Designing an antibody against a secretin/TonB short N-terminal domain

How does an antibody grip a surface where acidic, basic and greasy side chains lie close together? Covering nonpolar atoms is usually favorable, but any charge or backbone group stripped of water needs a new partner. That is the problem posed by this secretin/TonB short N-terminal domain-containing protein from an unclassified Variovorax, whose sequence here may represent a single domain.

The target sequence is: MTGLSFANTRDFDVRSGELRPALDAFIAQSGVQLIYKMEDVKDLSTRGVKGKIAPDAALDKLLDGTRLHIRRGQDGAMVLIAAPAAKPIAMPAAADRKP

The starting antibody Fv is: VH: QVQLQESGPGLVKPSQTLSLTCTVSGGSISDEFYDWSWIRQPPGKGLEWIGVIPGEEFTNYSPSLKSRVSISWDTSKNQFSLKLSSVTPADTAVYYCARGYIPLGPVAFDYWGQGTMVTVSS VL: QSALTQPPSVSGTPGQSVTISCAGANNNNGSWDYASWYQQLPGTAPKLMIYKVNKRPSGIPDRFSGSKSGNTASLTISGLQAEDEADYYCASGSWFTDPVFGTGTKLTVL

Backbone model:
Amino acid sequence: MTGLSFANTRDFDVRSGELRPALDAFIAQSGVQLIYKMEDVKDLSTRGVKGKIAPDAALDKLLDGTRLHIRRGQDGAMVLIAAPAAKPIAMPAAADRKP
Amino acid sequence: QVQLQESGPGLVKPSQTLSLTCTVSGGSISDEFYDWSWIRQPPGKGLEWIGVIPGEEFTNYSPSLKSRVSISWDTSKNQFSLKLSSVTPADTAVYYCARGYIPLGPVAFDYWGQGTMVTVSS
Amino acid sequence: QSALTQPPSVSGTPGQSVTISCAGANNNNGSWDYASWYQQLPGTAPKLMIYKVNKRPSGIPDRFSGSKSGNTASLTISGLQAEDEADYYCASGSWFTDPVFGTGTKLTVL
């Protein structure tokens, strides 16, 4: 039942700062297997996340403002993928949101 | 403009295997920002998710169907397929293929095929 | 996983606002961070109206709005129009769980 506790909320306390250490803290606090390319996460920052939140929602919040997105991996792992900066986007709802 | 089209037999006998194919045009099924699902709707009833094939060759299936279902893809034909074994009349439904656009989250299917009615009857 | 509970039907007159509720069978707060809403016109495939609780895909009028409170997600349709008459389904899930659809609500415009 590897996904049982990962669907439930957890207490997160991940500081703002560099994304890579924040991801390490996220892994420690959630136990989630997280797969990513170092080149996709280096030099990025995060505003952190604090609260009782489901792990994937907490991770989404850590990634706010980045080109990184969560995708399903095998056996309950999460994979981070980076959107290409210049690639055409067919009808994405995220691109239509204006502040 | 992405389009999805289901194809396959409309009538299947009980205990046989239901096989459907979804042909995708206007985009690549191997693009890692998309995943591809099968969803069905029995006549007059609601929607039921069957399973998904994310951009890599691994799949997740609904627990209630997991023992009977397999989803696969053929990237050279830009197609993905559903096989559902040992069908009964309870498997009668409109079957949809649908695209998930990863940045929209896990329950956001932004393009759907028109659906194909599959009847399971002796 | 049990389907999400929606009222079987709602109705309104043109120009009014209607709200359709979607309630989960369980859980530990926060599972609604990914709630979606779908419109299904007779004989057609569902159409995504709302994702991530309250966000609209391109081309969806702003009279369609979503919200959540506690273990409930809601779709509100303001300025109701005749063409809004359809079935509406919510969906919920996470990257760890399977998508689950609601039981469906028939909206009638009187």
């Amino acid at each position: 039942m590897t996904g049982l506790s990962f669907a439930n909320t957890r207490d997160f306390d991940v500081r703002s700062g560099e994304l890579r250490p924040a991801l390490d803290a996220f892994i420690a606090q959630s136990g989630v297997q997280l797969i990513y390319k170092m080149e996709d996460v280096k030099d990025l920052s995060t505003r952190g996340v604090k609260g009782k939140i489901a792990p994937d929602a907490a991770l989404d919040k850590l990634l706010d403002g980045t080109r990184l997105h969560i995708r399903r991996g095998q056996d309950g792992a999460m994979v981070l993928i980076a959107a290409p900066a210049a690639k055409p986007i067919a009808m994405p709802a995220a691109a239509d949101r204006k502040p | 403009q992405v389009q999805l089209q289901e194809s396959g037999p409309g009538l299947v006998k009980p205990s046989q295997t239901l096989s459907l194919t979804c042909t995708v045009s206007g985009g690549s099924i191997s693009d890692e920002f998309y995943d591809w699902s099968w969803i069905r709707q029995p006549p007059g009833k609601g929607l039921e998710w069957i399973g998904v094939i994310p951009g890599e060759e691994f799949t997740n299936y609904s627990p209630s169907l997991k023992s009977r279902v397999s989803i696969s893809w053929d990237t050279s034909k830009n197609q993905f397929s559903l096989k559902l074994s040992s069908v009964t009349p309870a498997d009668t439904a409109v079957y949809y293929c649908a695209r998930g656009y990863i940045p929209l989250g896990p329950v956001a299917f932004d393009y759907w095929g028109q659906g194909t009615m599959v009847t399971v009857s002796s | 996983q049990s389907a999400l509970t929606q009222p079987p039907s709602v109705s309104g007159t043109p120009g009014q606002s209607v709200t359709i509720s979607c309630a989960g069978a369980n859980n530990n707060n926060g599972s609604w961070d990914y709630a979606s809403w779908y419109q299904q016109l007779p004989g057609t495939a569902p159409k995504l109206m709302i994702y991530k609780v309250n966000k609209r895909p391109s081309g969806i009028p702003d009279r369609f709005s979503g919200s959540k409170s506690g273990n409930t997600a809601s779709l509100t349709i303001s300025g109701l129009q005749a063409e809004d008459e359809a079935d509406y389904y919510c969906a919920s899930g996470s990257w760890f769980t399977d998508p689950v659809f609601g039981t469906g609500t028939k909206l009638t415009v009187l």

All structures here are computed, and every statement about binding is a prediction drawn from a modeled interface, with nothing measured. H: and L: mark the antibody's heavy and light chains, and residues without a prefix belong to the target. Numbering runs sequentially along each chain.

At the start, the light chain faces a helix carrying D56 and D60 and makes backbone hydrogen bonds to R72 on a strand. The heavy chain covers strand residues such as H69, R71 and I81 and reaches the loop at P84 and I89. Each trial is built on the current lead and compared with it, beginning with this design.

What happens with L:Y34E/L:W95T? The pair is predicted to weaken binding. In CDR-L1, L:Y34 hydrogen bonds to D60 and the backbone of D56, whereas glutamate puts a negative charge near D60, where repulsion is likely. In CDR-L3, threonine keeps the tryptophan's backbone bond to R72 but loses its hold on D56. The pose shifts, and either mutation could be responsible.

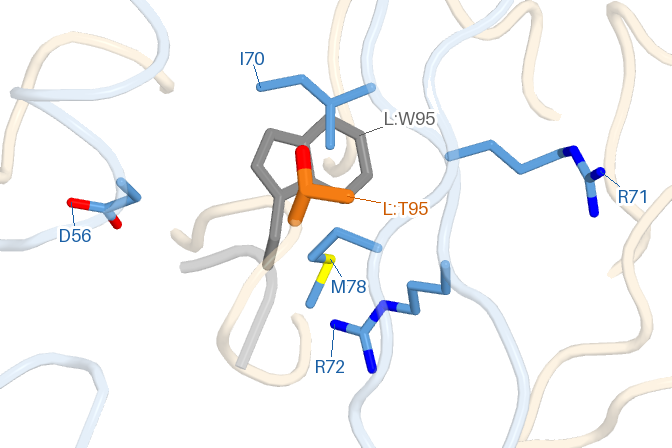
L:W95T is shown with D56, I70, R71, R72 and M78, the old side chain in gray, the new one in orange and target residues in blue. In every panel, a dashed line is a polar contact in that particular model; only those that persist from model to model count as bonds in the text.

How does H:E32V/L:Y34V fare? Predicted affinity is lower. Valine at H:32, in CDR-H1, touches I81 just as glutamate did, but valine at L:34 is short, has no hydroxyl and makes no lasting target contact. As the antibody shifts, H:F58 also leaves R72 and G73. The lost hydrogen bonds may contribute, though their effect is not isolated.

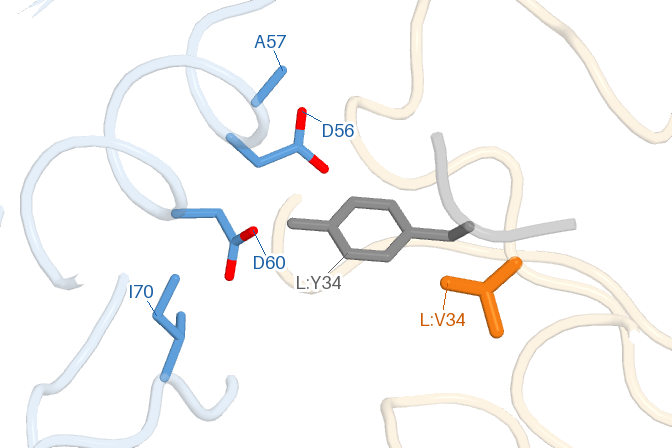
L:Y34V is shown with D56, A57, D60 and I70.

What about H:Y101V/L:Y34F? This is predicted to diminish binding severely. H:Y101, in CDR-H3, rests against I89, and valine offers less reach. Phenylalanine at L:34 retains the ring without the hydroxyl that can bond to D60. The variant cannot be placed reliably on the target, so its contacts cannot tell us which change matters.

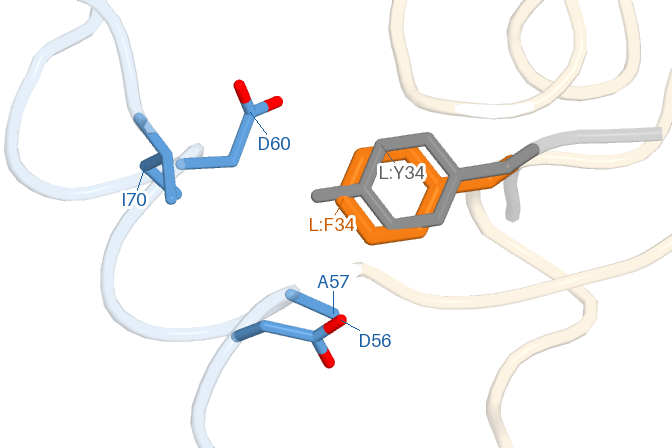
L:Y34F is shown with D56, A57, D60 and I70.

What does H:F33W do in CDR-H1? It is expected to hurt. Phenylalanine lies across I81, A82, A83 and P84, while the larger tryptophan gains H69 and gives up P84. The pose moves, and both H:E32 and H:I102 lose I81. Perhaps the extra bulk fits only at its neighbors' expense.

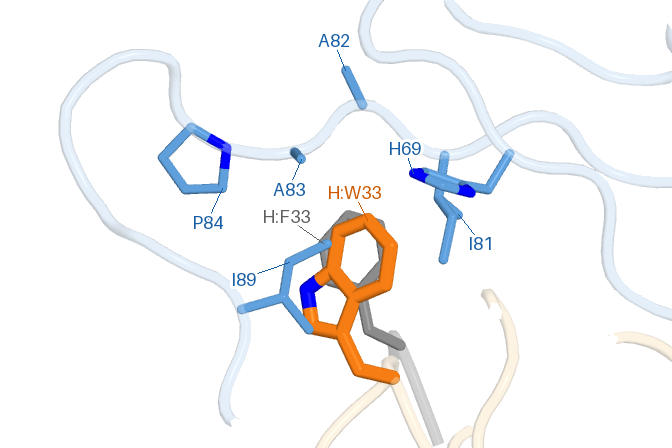
H:F33W is shown with H69, I81, A82, A83, P84 and I89.

And L:F96Y, in CDR-L3? This is predicted to strengthen binding, and it becomes the current lead. The ring stays against P55, D56 and M78, trading F6 and V32 for G76. In the adjusted pose, H:P106 gains a backbone hydrogen bond to R72, L:W95 reaches M78 and H:F33 reaches H69, although H:I102 loses I81. The added hydroxyl shows no hydrogen bond to the target, so the benefit may come from how the whole interface settles.

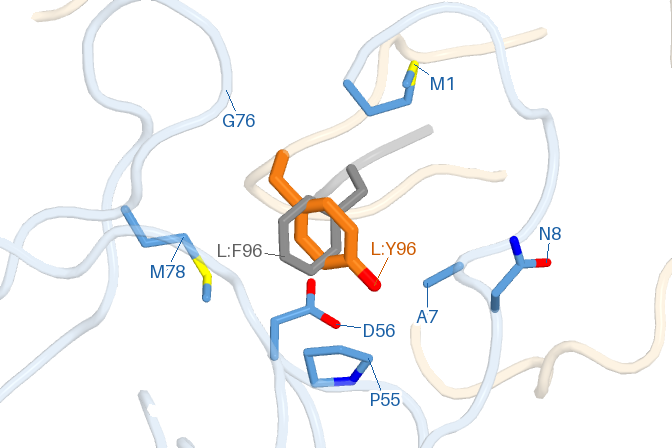
L:F96Y is shown with nearby residues including P55, D56, G76 and M78.

What follows from H:Y61R/L:V100P? Predicted affinity is far lower, and no dependable pose emerges. Neither H:Y61 in CDR-H2 nor L:V100 in CDR-L3 has a consistent target contact in the current lead, so contacts do not explain the result. Arginine adds a charge and proline restricts the backbone, and either could disturb the antibody's own loops.

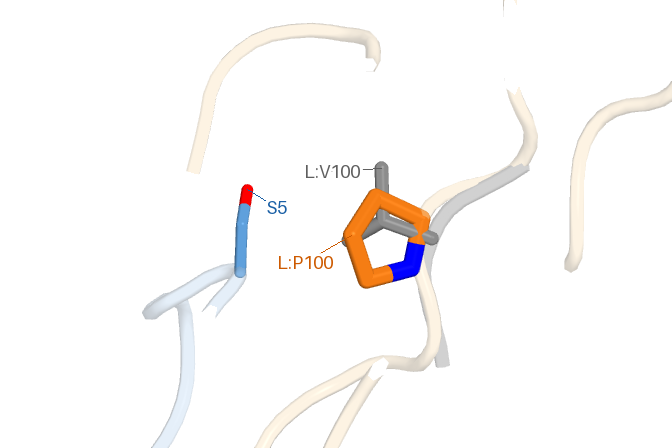
L:V100P is shown near S5, with the variant laid onto the earlier design's pose.

What is the effect of H:L104I in CDR-H3? It is predicted to be harmless, with no clear gain, and is not kept. Leucine has no regular partner on the target, whereas isoleucine touches P92. Elsewhere, H:Y111 meets A95, L:P57 meets P92 and L:A45 makes a backbone bond to R97. These contacts lie on the target's tail, which may be too mobile to reward them.

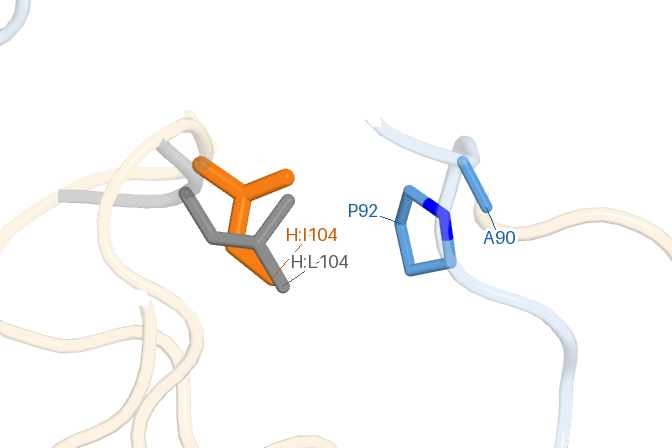
H:L104I is shown with A90 and P92.

Where does H:D35Q leave the design? It is predicted to be harmful. The CDR-H1 aspartate makes no sustained target contact, and glutamine only grazes R71 and R72. Removing a negative charge near these arginines could cost longer-range attraction, but direct contacts do not settle the cause.

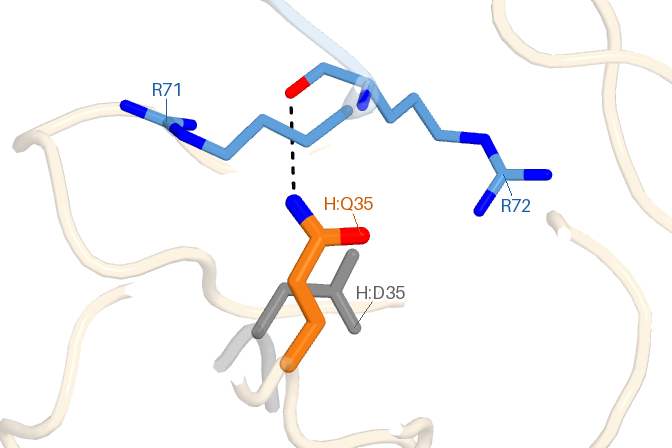
H:D35Q is shown with R71 and R72.

How does L:Y34I/L:Y96I compare? Predicted affinity is about the same, and the current lead stays. Isoleucine at L:34 gives up the D56 contact and the D60 hydrogen bond. At L:96 it keeps P55 and M78, loses D56 and G76, and picks up V32 in a shifted pose. One change may offset the other, but the result suggests that neither tyrosine is indispensable.

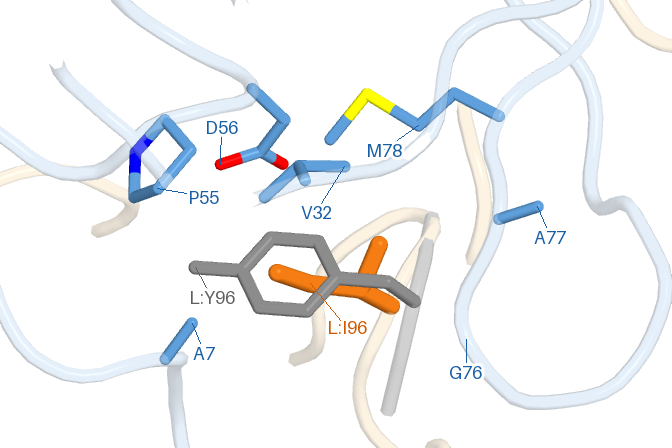
L:Y96I is shown with nearby residues including V32, P55, D56 and M78.

What comes of H:F33A/H:Y61Q? The pair is predicted to weaken binding greatly. Alanine at H:33 loses the ring's contacts with H69, I81, A82 and A83, and the pose shifts, with H:I102 regaining I81. H:61 has no stable target contact before or after. Uncovering the nonpolar patch is a plausible cause, yet both trials that replace H:Y61 fare very poorly, so it may share the blame.

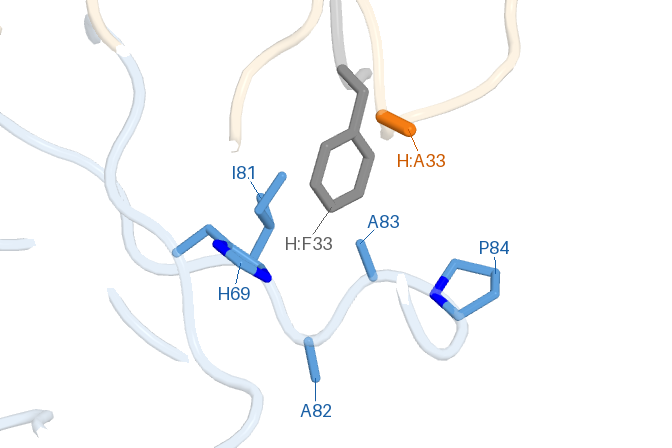
H:F33A is shown with H69, I81, A82, A83 and P84.

What does H:P103Y/L:Y34K bring? It is predicted to boost binding and becomes the current lead, retaining L:Y96. Lysine at L:34 replaces the tyrosine's hydrogen bond to D60 with a salt bridge, a natural match for an acidic helix. In CDR-H3, tyrosine meets H69 and I89 as proline did, with a broader surface to offer. H:N60 gains a hydrogen bond to the D75 backbone, H:I102 reaches H69 and L:Y96 reaches V32, while H:F33 loses H69 and A82. The credit belongs to the pair, since neither mutation is tested alone.

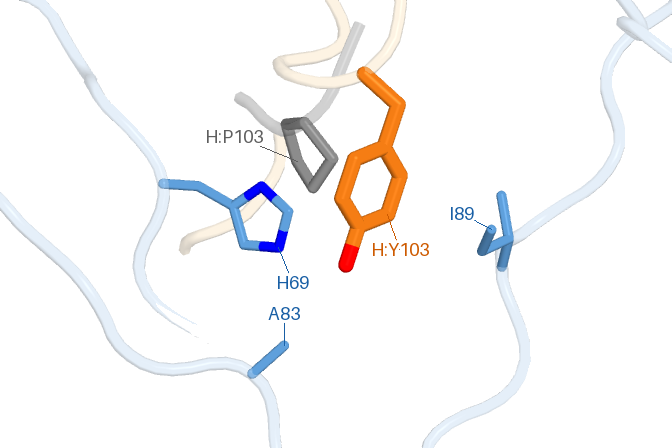
H:P103Y is shown with H69, A83 and I89.

Does L:T97S, in CDR-L3, make a difference? Predicted affinity is essentially unchanged, and the mutation is not adopted. Both residues bond to R72 through the backbone, which probably explains why the threonine's methyl group can go. A new backbone bond from H:E32 to R71 brings no evident advantage.

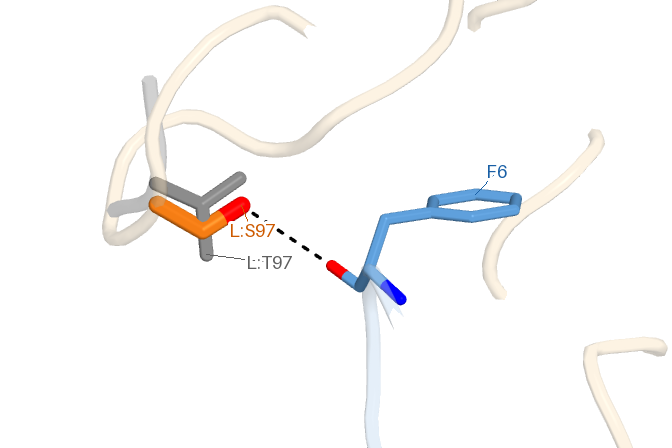
L:T97S is shown with F6.

How does the design respond to H:F33D/H:P54W? This is expected to hurt badly, and the modeled complex has no trustworthy arrangement. Aspartate replaces the ring that covers I81, A83 and P84 with a charge poorly suited to nonpolar neighbors. Tryptophan adds bulk in CDR-H2, where H:P54 only brushes R71 and R72. Either could spoil the fit.

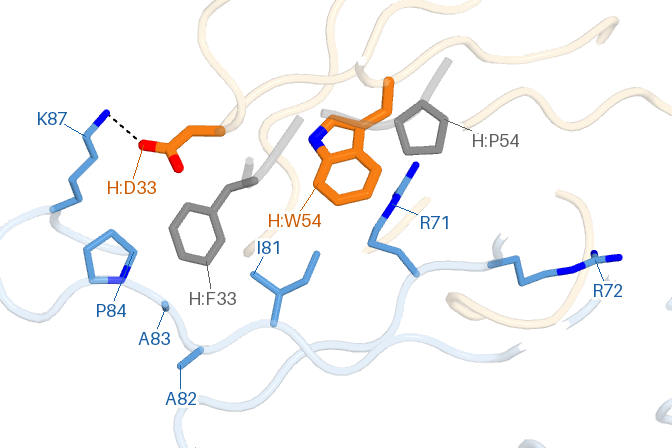
H:F33D/H:P54W is shown with nearby residues including R71, R72, I81, A83 and P84.

What about H:D110E in CDR-H3? It is predicted to diminish binding. Aspartate sits against P92, while glutamate, with the same charge and an extra methylene, merely skims A93. The pose shifts, giving R71 a salt bridge with H:E56 and a backbone bond with H:E32. Those gains leave the decline largely unexplained, though the shorter side chain may support the loop better.

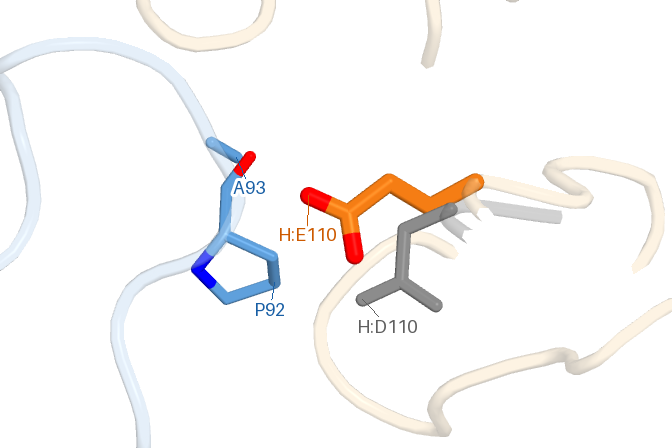
H:D110E is shown with P92 and A93.

What happens with L:R56F/L:P57W in CDR-L2? Predicted affinity falls. L:R56 has no persistent target contact, and L:P57 lightly touches A93 and A95. The new phenylalanine lies against R97, and the tryptophan against P92, A93 and A94, as the pose shifts. Holding a possibly flexible tail may cost more than these contacts return, or the antibody may miss the residues removed.

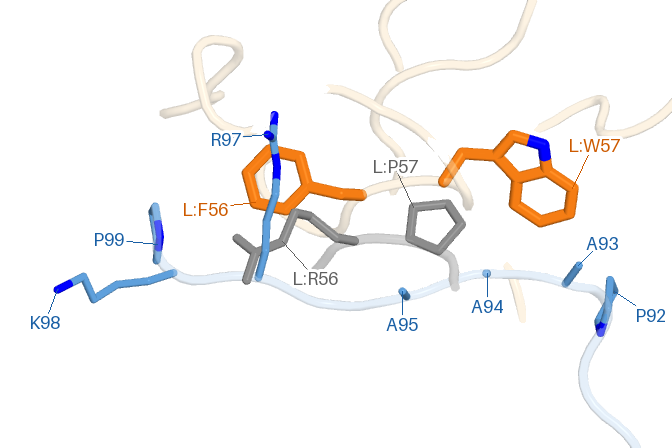
L:R56F/L:P57W is shown with tail residues including P92, A93, A94, A95 and R97.

What is the result of L:P99Q? It is predicted to be very harmful, leaving the antibody without a well-defined placement. This CDR-L3 proline rests against R72 and also constrains the loop whose backbone bonds to that residue. Glutamine is more flexible, so a loss of loop shape is a reasonable inference.

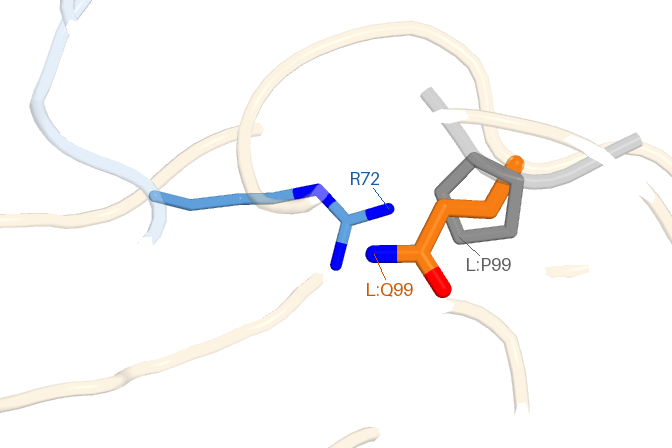
L:P99Q is shown with R72, with the variant laid onto the earlier design's pose.

And H:P54F/L:N27Q? The pair is predicted to weaken binding sharply. Phenylalanine presses against R71, V79 and I81, where proline makes only glancing contact with R71 and R72. In CDR-L1, glutamine loses the asparagine's faint touch on N8. The pose shifts, and despite gains that include a salt bridge from H:E56 to K37, H:E32 and H:F33 lose I81 and H:F58 loses Q74. Both trials with a large ring at H:54 fare very poorly, which suggests crowding, although each includes another mutation.

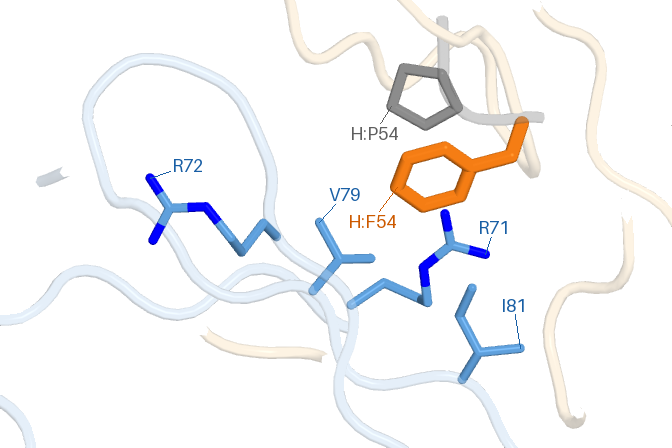
H:P54F is shown with R71, R72, V79 and I81.

The best design overall carries L:F96Y and H:P103Y/L:Y34K. Its predicted binding is far stronger than that of the starting antibody, and its modeled interface is moderately confident.

The final sequence is: VH: QVQLQESGPGLVKPSQTLSLTCTVSGGSISDEFYDWSWIRQPPGKGLEWIGVIPGEEFTNYSPSLKSRVSISWDTSKNQFSLKLSSVTPADTAVYYCARGYIYLGPVAFDYWGQGTMVTVSS VL: QSALTQPPSVSGTPGQSVTISCAGANNNNGSWDKASWYQQLPGTAPKLMIYKVNKRPSGIPDRFSGSKSGNTASLTISGLQAEDEADYYCASGSWYTDPVFGTGTKLTVL

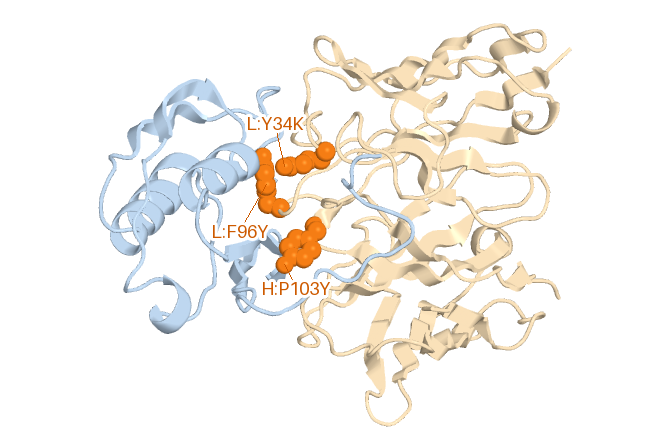
The whole final complex is shown with the target in pale blue, the antibody in pale orange and the side chains that differ from the start as orange spheres.

So what does this target want from a binder? Around R72, the predictions favor a well-shaped loop backbone, with hydrogen bonds from L:S94, L:T97 and H:P106 and a proline at L:99. Serine serves about as well as threonine at L:97. Beside the helix, they favor tyrosine over phenylalanine at L:96, against P55, D56 and M78, with L:W95 covering I70, R71 and M78. Lysine at L:34, facing D60, and tyrosine at H:103, over H69 and I89, are favored as a pair. The patch at I81, A83 and P84 appears best served by phenylalanine at H:33, while H:N60 and H:K66 supply polar partners for D75.

The predictions argue for keeping H:D35 and H:D110 and against tryptophan at H:33. With less certainty, because the mutations come in pairs, they disfavor an acid facing D60, a tiny or charged residue at H:33, large rings at H:54 and replacement of H:Y61. Extra contacts with the tail from P92 onward bring no predicted gain in these trials.